# Mutations in a minibinder against a Streptomyces AbfB domain-containing protein

Target, an AbfB domain-containing protein from Streptomyces: MSLGEVWYATIEAASWSGDGMAWYVRHRYWLAYLEKHPIAGDKRDASFLLVPGLADERHFSFRATNPGLENQHLRNEGGRLKLQHHFEGDELYEQDATFEMTPCLAIKDIGPGVSFRSHNHPDLFMRYKSVEQPPAPAEMWMEDFQEAGGQNYRMSFSFRLIPGLYH

Starting minibinder: MTLSELREFLQEVVDDPEDSGEATRDVAQDNLDVLDELSDDEIDESLFAAIVATARVIERARARRRRRRR

Computed backbone of the complex, before any changes:
């Protein structure tokens, strides 16, 4: 199945900062961050295998591609996106690690983008948040979307899938 | 994948609610709108690759759904 084969993908923020630099979702020390190009260290940290959703095969899970991290997935735990090992039969893990791809929440002047909704918490969407002054990378969270938010807030929920930085 | 194949696939997704849910079809329509609003010259390699990646995710989900209904 040529078009339907599972490929390595990187999750890129749909908006660049004013300097046009790309920002990528990556894991570091078991936590997910949004980090500016070029990401430090191993490009595999930003390359995920998109697999059928662990709780719902109509949706998706993001599996790490680093050697030795087999069966690790992005998981919503308490709102923080983390990389965690999947123990077979852990239903909560499987639900926490399953995401639906939806139209992006940003206002439509940015080109193509998507947002990622939690399978088991459908009011929550993947987003990035700055936690400290630069140069700290932004953290990846799952948060309830507030319609009153402006375009920058909305952009923090909006992403593109691109070919994986490593593949 | 060519631009023509990409357009054809996305249109097929939009037109077939049996194989894809509403959110997925809306994503496909958004990407079609981008491809239709831009001339071929305005569709750079990065933009094209992003739309292709999205389309492939959709295609894999559709293929799984179709196989289950056979």
């Amino acid at each position: 199945m040529s078009l339907g084969e599972v490929w390595y993908a990187t999750i890129e923020a749909a908006s660049w900062s004013g300097d046009g630099m790309a920002w990528y979702v990556r894991h570091r020390y078991w936590l997910a961050y949004l980090e500016k190009h070029p990401i430090a260290g191993d490009k595999r940290d930003a390359s995920f295998l998109l697999v059928p959703g662990l709780a719902d095969e109509r949706h998706f899970s993001f599996r790490a591609t680093n050697p030795g991290l087999e069966n690790q997935h992005l998981r919503n735990e308490g709102g923080r996106l983390k990389l965690q090992h999947h123990f077979e039969g852990d239903e909560l893990y499987e639900q926490d690690a399953t995401f639906e791809m939806t139209p992006c929440l940003a206002i439509k002047d940015i080109g193509p983008g998507v947002s990622f909704r939690s399978h088991n918490h459908p009011d929550l969407f993947m987003r990035y948040k700055s936690v400290e002054q630069p140069p700290a990378p932004a953290e990846m969270w799952m948060e309830d979307f507030q319609e009153a938010g402006g375009q920058n807030y909305r952009m923090s929920f909006s992403f593109r899938l691109i070919p994986g930085l490593y593949h | 994948m060519t631009l023509s194949e990409l357009r054809e696939f996305l249109q097929e997704v939009v037109d077939d609610p049996e194989d894809s849910g509403e959110a997925t079809r809306d994503v496909a329509q958004d990407n079609l709108d981008v491809l239709d609003e831009l001339s071929d010259d305005e569709i750079d390699e990065s933009l094209f690759a992003a739309i292709v990646a999205t389309a492939r995710v959709i295609e894999r989900a559709r293929a799984r759904r179709r196989r289950r209904r056979r």

All structures and outcomes here were predicted rather than measured, and real binding may differ.

## Glutamate in place of Asp26, glutamine in place of Glu59

The first variant changed two acidic binder residues. Asp26, on helix 2, rested against target Pro103, and Glu59, on helix 3, against target Leu3. Predicted affinity rose, and this variant became the baseline. Glu26 kept the proline contact, Gln59 had no stable partner, and binder Arg60 loosened from target Val6. These contacts do not explain the gain, and neither mutation can be credited alone.

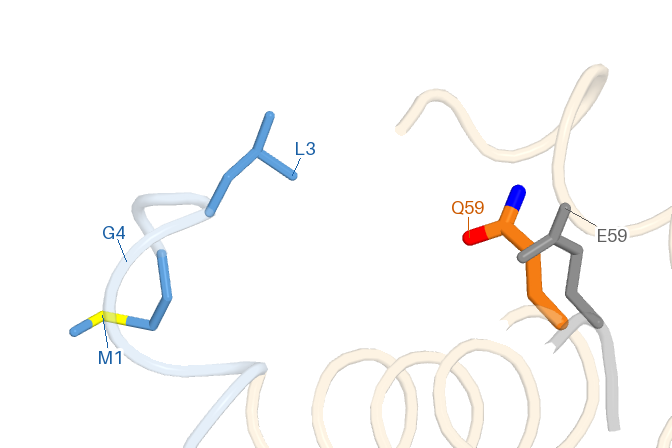
Glutamine (orange) in place of binder Glu59 (gray), with target Met1, Leu3 and Gly4 in blue. The close-ups each come from a single predicted structure, whose polar contacts are dashed; only those that persist from model to model count as bonds in the text.

## Proline in place of Ser39, alanine in place of Thr54, glycine in place of Arg60

Binder Ser39 lay in a loop without a lasting target contact. On helix 3, Thr54 met target Met101, while Arg60 grazed target Val6 and Trp7. The variant ranked far worse and could not be placed reliably on the target. Glycine may have destabilized the helix, or alanine may have removed useful packing.

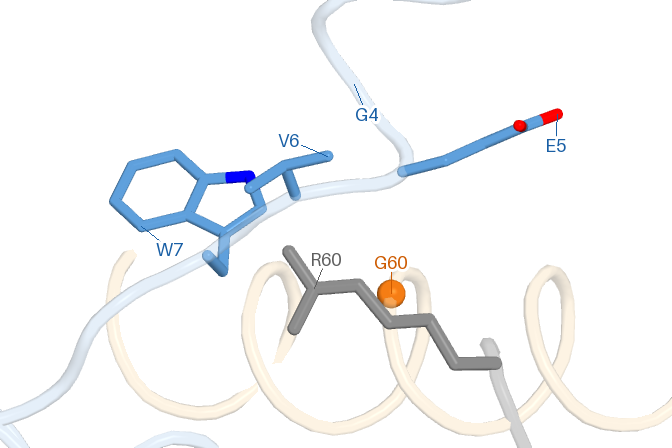
Glycine in place of binder Arg60, near target Glu5, Val6 and Trp7.

## Phenylalanine in place of Asp30

Asp30, on binder helix 2, formed a salt bridge with target Lys108. With phenylalanine there, predicted affinity fell sharply, and no dependable binding arrangement emerged. A bulky, uncharged ring probably suited this polar spot beside a target loop poorly.

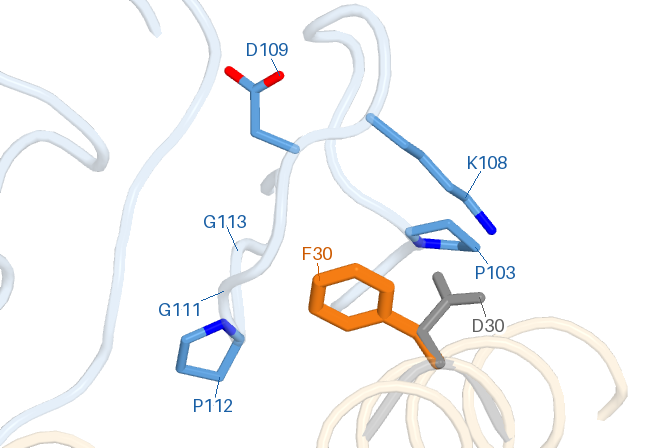
Phenylalanine in place of binder Asp30, laid onto the baseline pose near target Pro103, Lys108 and Pro112.

## Aspartate in place of Ala23, isoleucine in place of Leu47, leucine in place of Ala49

Binder Ala23, on helix 2, touched target Glu100 and Thr102. On helix 3, Leu47 and Ala49 met target Pro112 and Pro163, respectively. Together the mutations ranked worse.

Asp23 gained a salt bridge to target Arg117 but sat near the like charge of Glu100. Ile47 kept its proline contact, Leu49 only skimmed its own, and binder Thr54 and Ile58 lost target Met101. Repulsion and lost packing may have outweighed the new bridge.

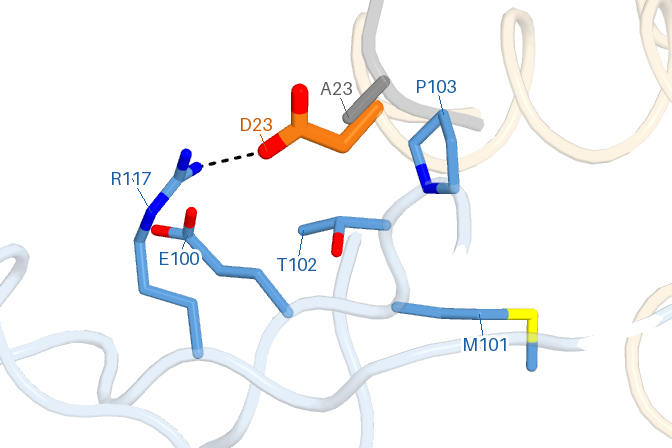
Aspartate in place of binder Ala23, with target Glu100, Thr102 and Arg117.

## Alanine in place of Thr54, leucine in place of Arg60

Both mutations removed polar groups from binder helix 3, where Thr54 lay against target Met101 and Arg60 brushed target Val6 and Trp7. They were expected to reduce affinity greatly, and the binder's position became uncertain. Leucine favors helices, so glycine's flexibility could not explain both losses involving Arg60. The missing arginine and the shared Ala54 remained possible causes.

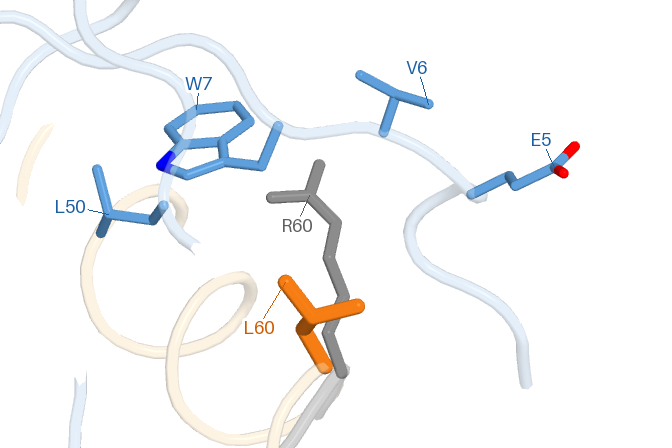
Leucine in place of binder Arg60, near target Val6, Trp7 and Leu50.

## Valine in place of Thr24, tyrosine in place of Ala53

Thr24, on binder helix 2, only just reached target Met101. Ala53, on helix 3, sat against the target strand carrying Leu161 and Ile162. Predicted affinity fell.

Val24 remained marginal. Tyr53 kept the strand contacts, added target Trp7 and Pro163, and hydrogen-bonded to the backbone of target Tyr8. However, binder Ala49 lost Pro163 and binder Thr54 lost Met101, suggesting that the ring made room at its neighbors' expense.

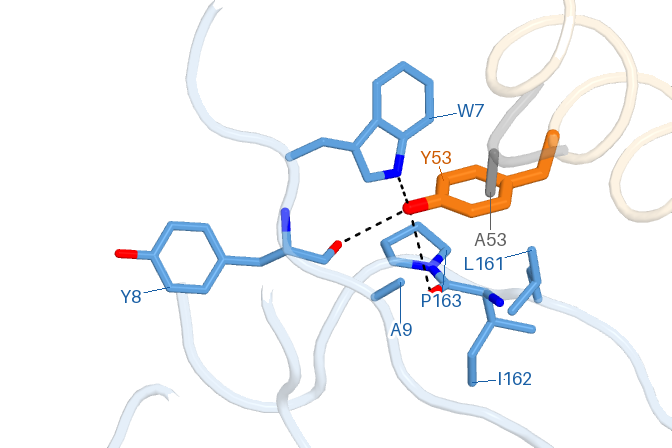
Tyrosine in place of binder Ala53, among target Trp7, Tyr8, Leu161, Ile162 and Pro163.

## Alanine in place of Thr54

This variant changed only binder Thr54, trimming a side chain that contacted target Met101. It ranked far worse, with no trustworthy placement. Threonine apparently supplied support that this baseline needed. Its loss was enough to account for both earlier variants containing Ala54, leaving the importance of binder Arg60 unresolved.

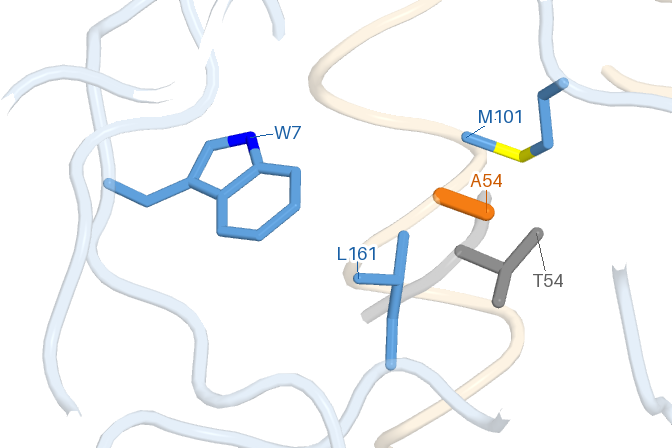
Alanine in place of binder Thr54, with target Trp7, Met101 and Leu161.

## Valine in place of Ala53, alanine in place of Thr54, serine in place of Ala61

Along binder helix 3, Ala53 touched target Leu161 and Ile162, Thr54 met target Met101, and Ala61 met target Phe60. The combination ranked better, and all three mutations entered the baseline.

Val53 extended the strand contact to target Pro163, and Ser61 hydrogen-bonded to the backbone of target Arg58. Ala54 hardly reached Met101, and binder Val57 lost target Leu50. The new interactions probably compensated for the missing threonine: a mutation's cost can depend on its neighbors.

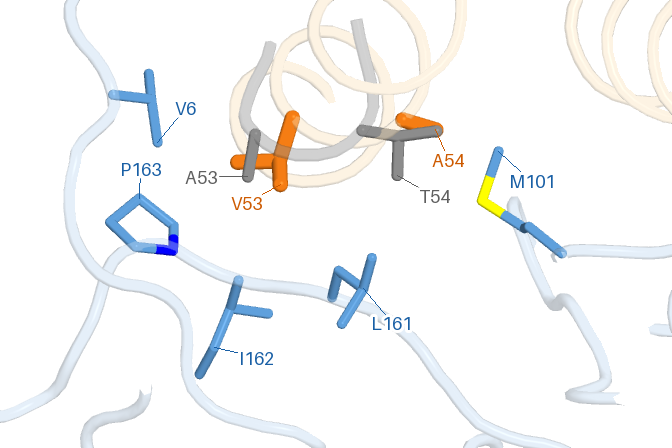
Valine in place of binder Ala53 and alanine in place of Thr54, facing target Met101, Leu161, Ile162 and Pro163.

## Leucine in place of Ala23, tryptophan in place of Leu47, methionine in place of Ser61

Three binder side chains grew. Ala23 had touched target Thr102, Leu47 had met target Pro112, and Ser61 had bonded to the backbone of target Arg58. Predicted affinity dropped steeply.

Leu23 made only glancing contacts, Trp47 spread over target Ile110, Gly111 and Pro112, and Met61 leaned on Arg58 without the hydrogen bond. Binder Ala49 also lost target Pro163. Crowding, the missing bond or both may have been responsible.

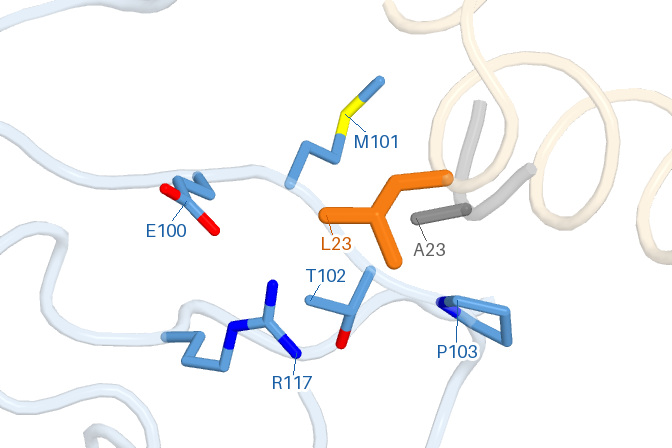
Leucine in place of binder Ala23, near target Glu100 through Pro103 and Arg117.

## Alanine in place of Val53

Binder Val53 covered target Leu161, Ile162 and Pro163. Restoring alanine was expected to reduce affinity substantially. Only the Leu161 contact survived at this position. The reversal isolated valine's contribution: with Ala54 and Ser61 present, the binder appeared to depend on its broader hydrophobic contact with the strand.

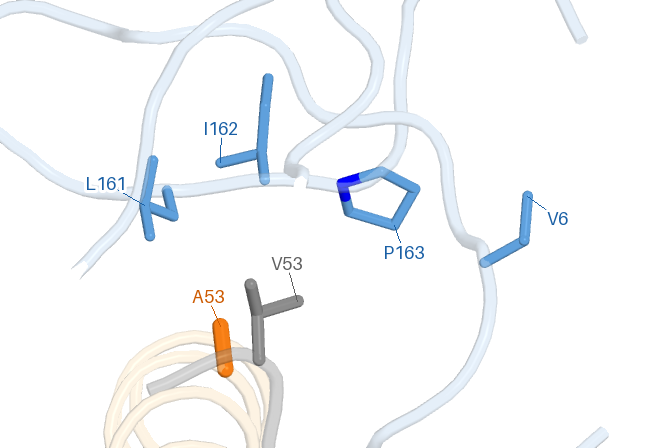
Alanine in place of binder Val53, opposite target Leu161, Ile162 and Pro163.

## Valine in place of Ile58

This mutation removed one carbon from Ile58, which rested on target Met101 from binder helix 3. The variant ranked far worse, and its binding geometry was uncertain. With binder position 54 already shortened, isoleucine's reach may have been needed to keep the methionine covered.

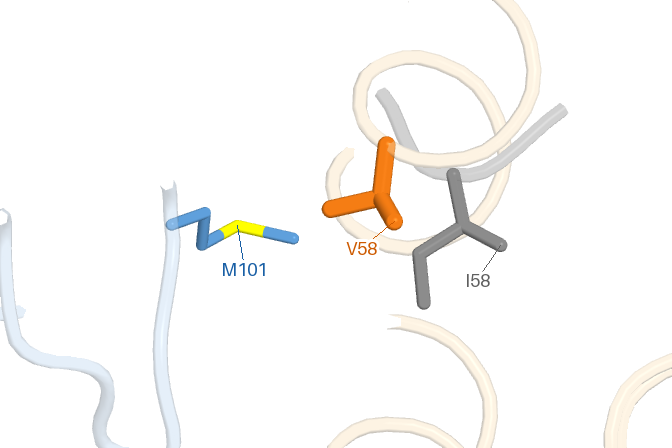
Valine in place of binder Ile58, overlaid on the baseline pose beside target Met101.

## Glycine in place of Asn31, lysine in place of Arg67

Asn31, on binder helix 2, lightly touched target Pro112, while Arg67, near the end of helix 3, formed a salt bridge with target Glu57. A large fall in predicted affinity followed, without a reliable complex. Glycine could have loosened helix 2, and lysine might not have reproduced arginine's bridging geometry, but the effects were not separated.

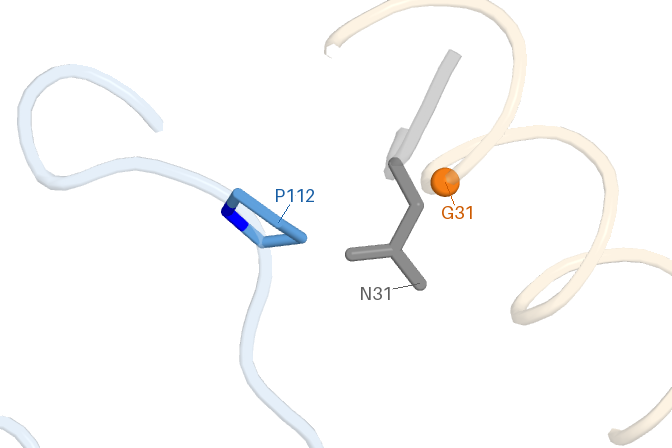
Glycine in place of binder Asn31, beside target Pro112.

## Glutamate in place of Met1, tyrosine in place of Ala50

The binder's terminal Met1 had no consistent partner, and its Ala50, on helix 3, skimmed target Arg160, Leu161 and Ile162. This pair of mutations ranked worse.

Glu1 stayed unengaged. Tyr50 hydrogen-bonded to target Glu12 and pressed against target Pro112, Arg160 and Ile162. The binder shifted, gaining hydrogen bonds from its Thr24 to the backbone of target Met101 but losing contacts made by its Val34, Ala49 and Ile58. The ring was probably too large for the original fit.

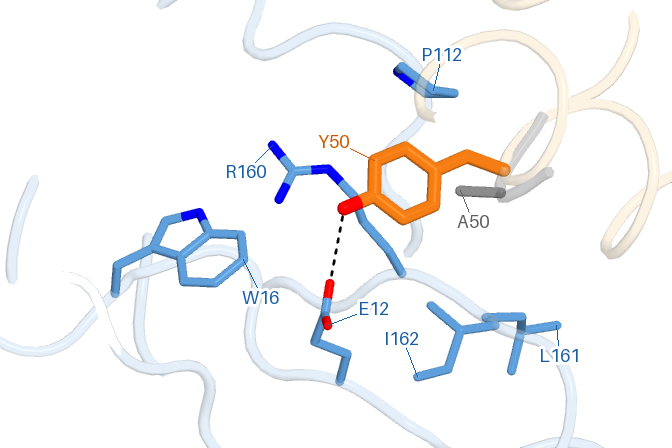
Tyrosine in place of binder Ala50, among target Glu12, Pro112, Arg160 and Ile162.

## Tryptophan in place of Ser61, aspartate in place of Arg65

Both binder residues faced target Arg58 from helix 3: Ser61 bonded to its backbone, and Arg65 lay against it despite their like charges. Predicted affinity fell heavily, and no convincing placement was found. Aspartate might have relieved the repulsion, but tryptophan's bulk and the loss of serine's hydrogen bond plausibly outweighed any benefit.

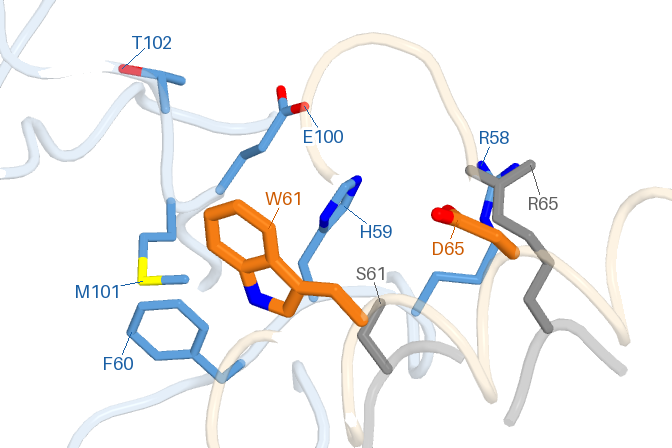
Tryptophan in place of binder Ser61 and aspartate in place of Arg65, laid onto the baseline pose near target Arg58, His59 and Phe60.

## Valine in place of Asp30

In this baseline, binder Asp30 only brushed target Pro103 and Cys104. The valine variant ranked far worse and lacked a well-defined position on the target. Those faint contacts do not explain the loss. Since phenylalanine also fared badly, the site may prefer a negative charge near target Lys108, even when the bridge is not consistently formed.

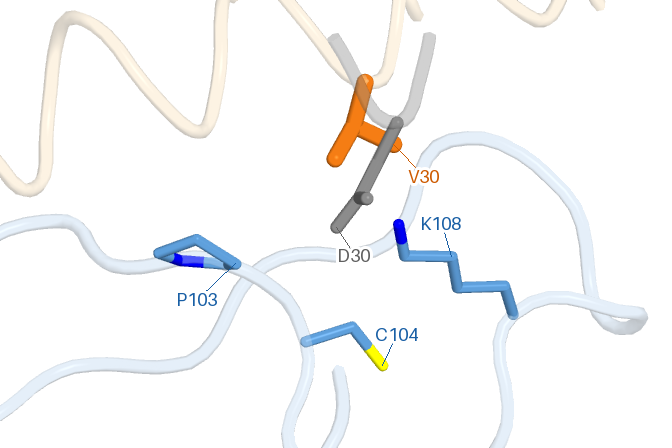
Valine in place of binder Asp30, with target Pro103, Cys104 and Lys108.

## Methionine in place of Val57

Val57, midway along binder helix 3, nestled against target Phe60 and Met101. The longer methionine was expected to reduce affinity markedly. It kept both contacts and added target Trp7, Leu50 and Leu161, so the contacts alone do not explain the result. A flexible chain may have been costlier to accommodate than compact valine.

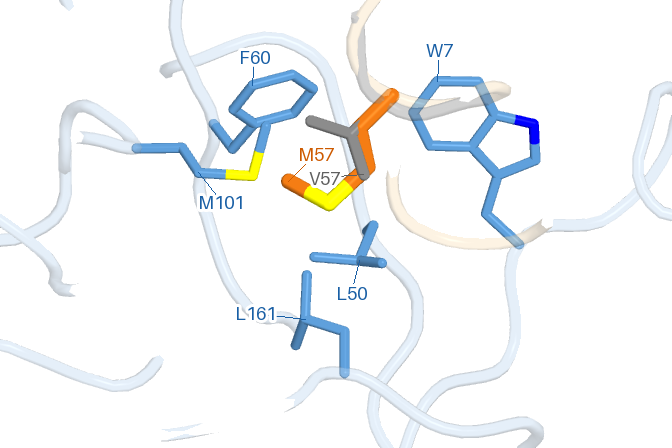
Methionine in place of binder Val57, among target Trp7, Leu50, Phe60, Met101 and Leu161.

## Isoleucine in place of Met1, leucine in place of Ala54, alanine in place of Ser61

In the binder, Met1 lacked a stable contact, Ala54 grazed target Met101, and Ser61 bonded to the backbone of target Arg58. Predicted affinity declined.

Ile1 reached target Leu3, Leu54 met target Met101, Val114 and Leu161, and Ala61 touched target Phe60. Meanwhile, binder Val57 traded Met101 for target Leu50, and binder Arg64 lost its bonds to the backbone of target Glu57 and His59. The added packing probably did not repay the lost hydrogen bonds.

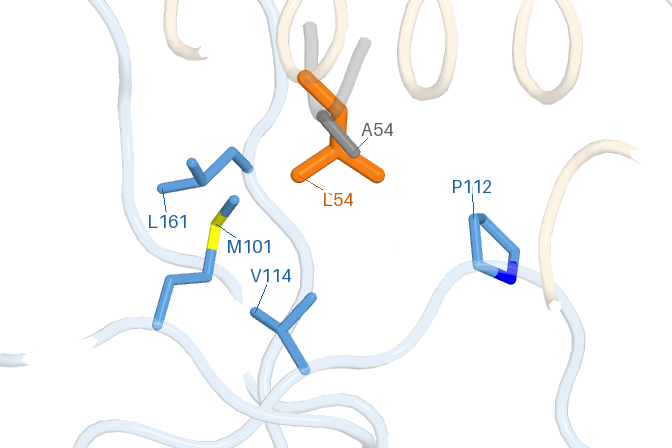
Leucine in place of binder Ala54, with target Met101, Pro112, Val114 and Leu161.

## Threonine in place of Ala50

Binder Ala50 made only faint contact with target Arg160, Leu161 and Ile162. Threonine was expected to enhance affinity and joined the baseline. It settled against target Pro112 and Arg160. This modest enlargement likely filled space between a target loop and strand without the shift seen in the Tyr50 variant.

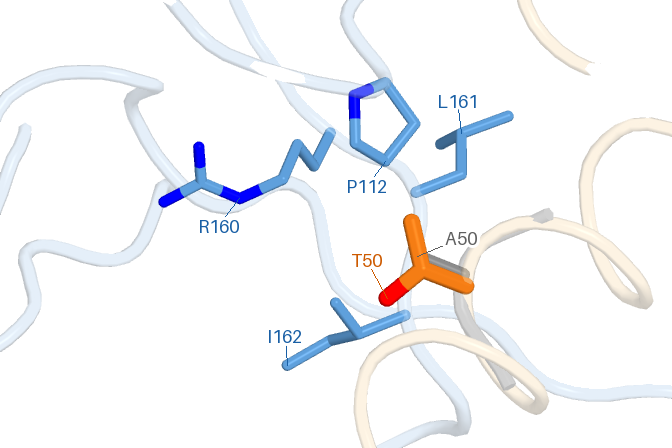
Threonine in place of binder Ala50, near target Pro112, Arg160, Leu161 and Ile162.

## Glutamine in place of Asp30, serine in place of Thr50

In the new baseline, binder Asp30 formed a salt bridge with target Lys108, and binder Thr50 contacted target Pro112 and Arg160. The variant ranked worse. Gln30 rested on target Pro103 without the bridge, while Ser50 exchanged threonine's packing for a hydrogen bond to the backbone of target Leu161. Either the lost charge or the lost methyl group could have been responsible.

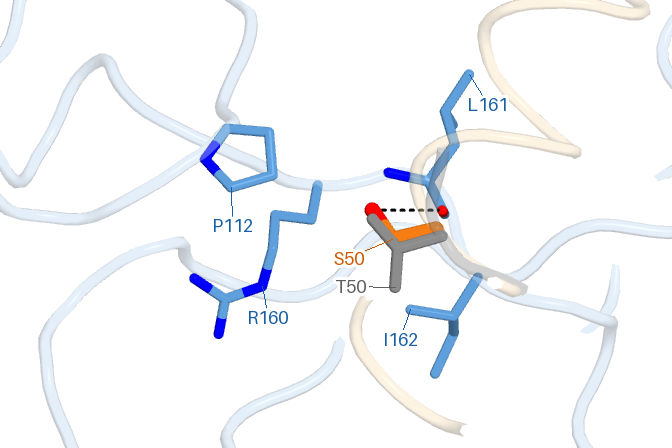
Serine in place of binder Thr50, near target Pro112, Arg160 and Leu161.

## What the predictions favor

The best design was the baseline that gained Thr50, and it ranked far better than the start. It also carried Glu26, Val53, Ala54, Gln59 and Ser61.

Its sequence: MTLSELREFLQEVVDDPEDSGEATREVAQDNLDVLDELSDDEIDESLFATIVVAARVIQRSRARRRRRRR

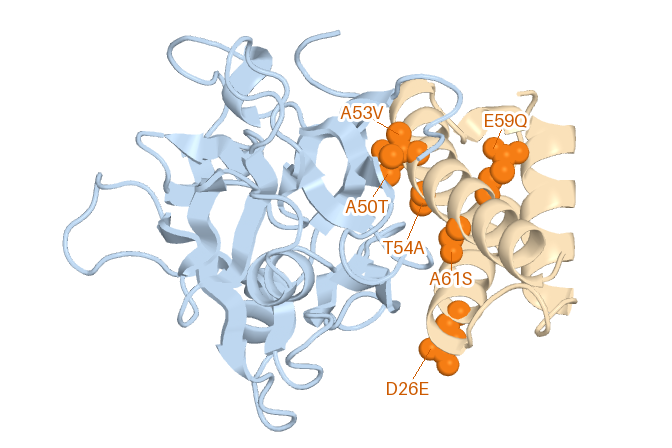
The final complex, with the target pale blue, the binder pale orange and side chains that differ from the start as orange spheres.

The predictions favored a closely fitted, largely hydrophobic face on binder helix 3. Thr50 met target Pro112 and Arg160, Val53 covered target Trp7 and Leu161 through Pro163, and Val57 and Ile58 lay over target Met101. Alanine at binder position 54 was tolerated only alongside Val53 and Ser61.

Polar interactions flanked this face. The favored design used a small hydrogen-bond donor at position 61, together with Arg64, to engage the backbone of the target loop from Glu57 to His59. On helix 2, Asp30 paired with target Lys108, while Ala23, Glu26 and Val27 lined target Thr102 and Pro103.

The predictions argued against hydrophobic residues at binder position 30, shortening Val53 or Ile58, and lengthening Val57. Bulky residues at binder positions 23, 47, 50, 53, 54 and 61 also appeared in poorer variants, although always with other mutations. Extra contacts often came at the expense of existing ones, and the predictions favored small adjustments that preserved the overall fit.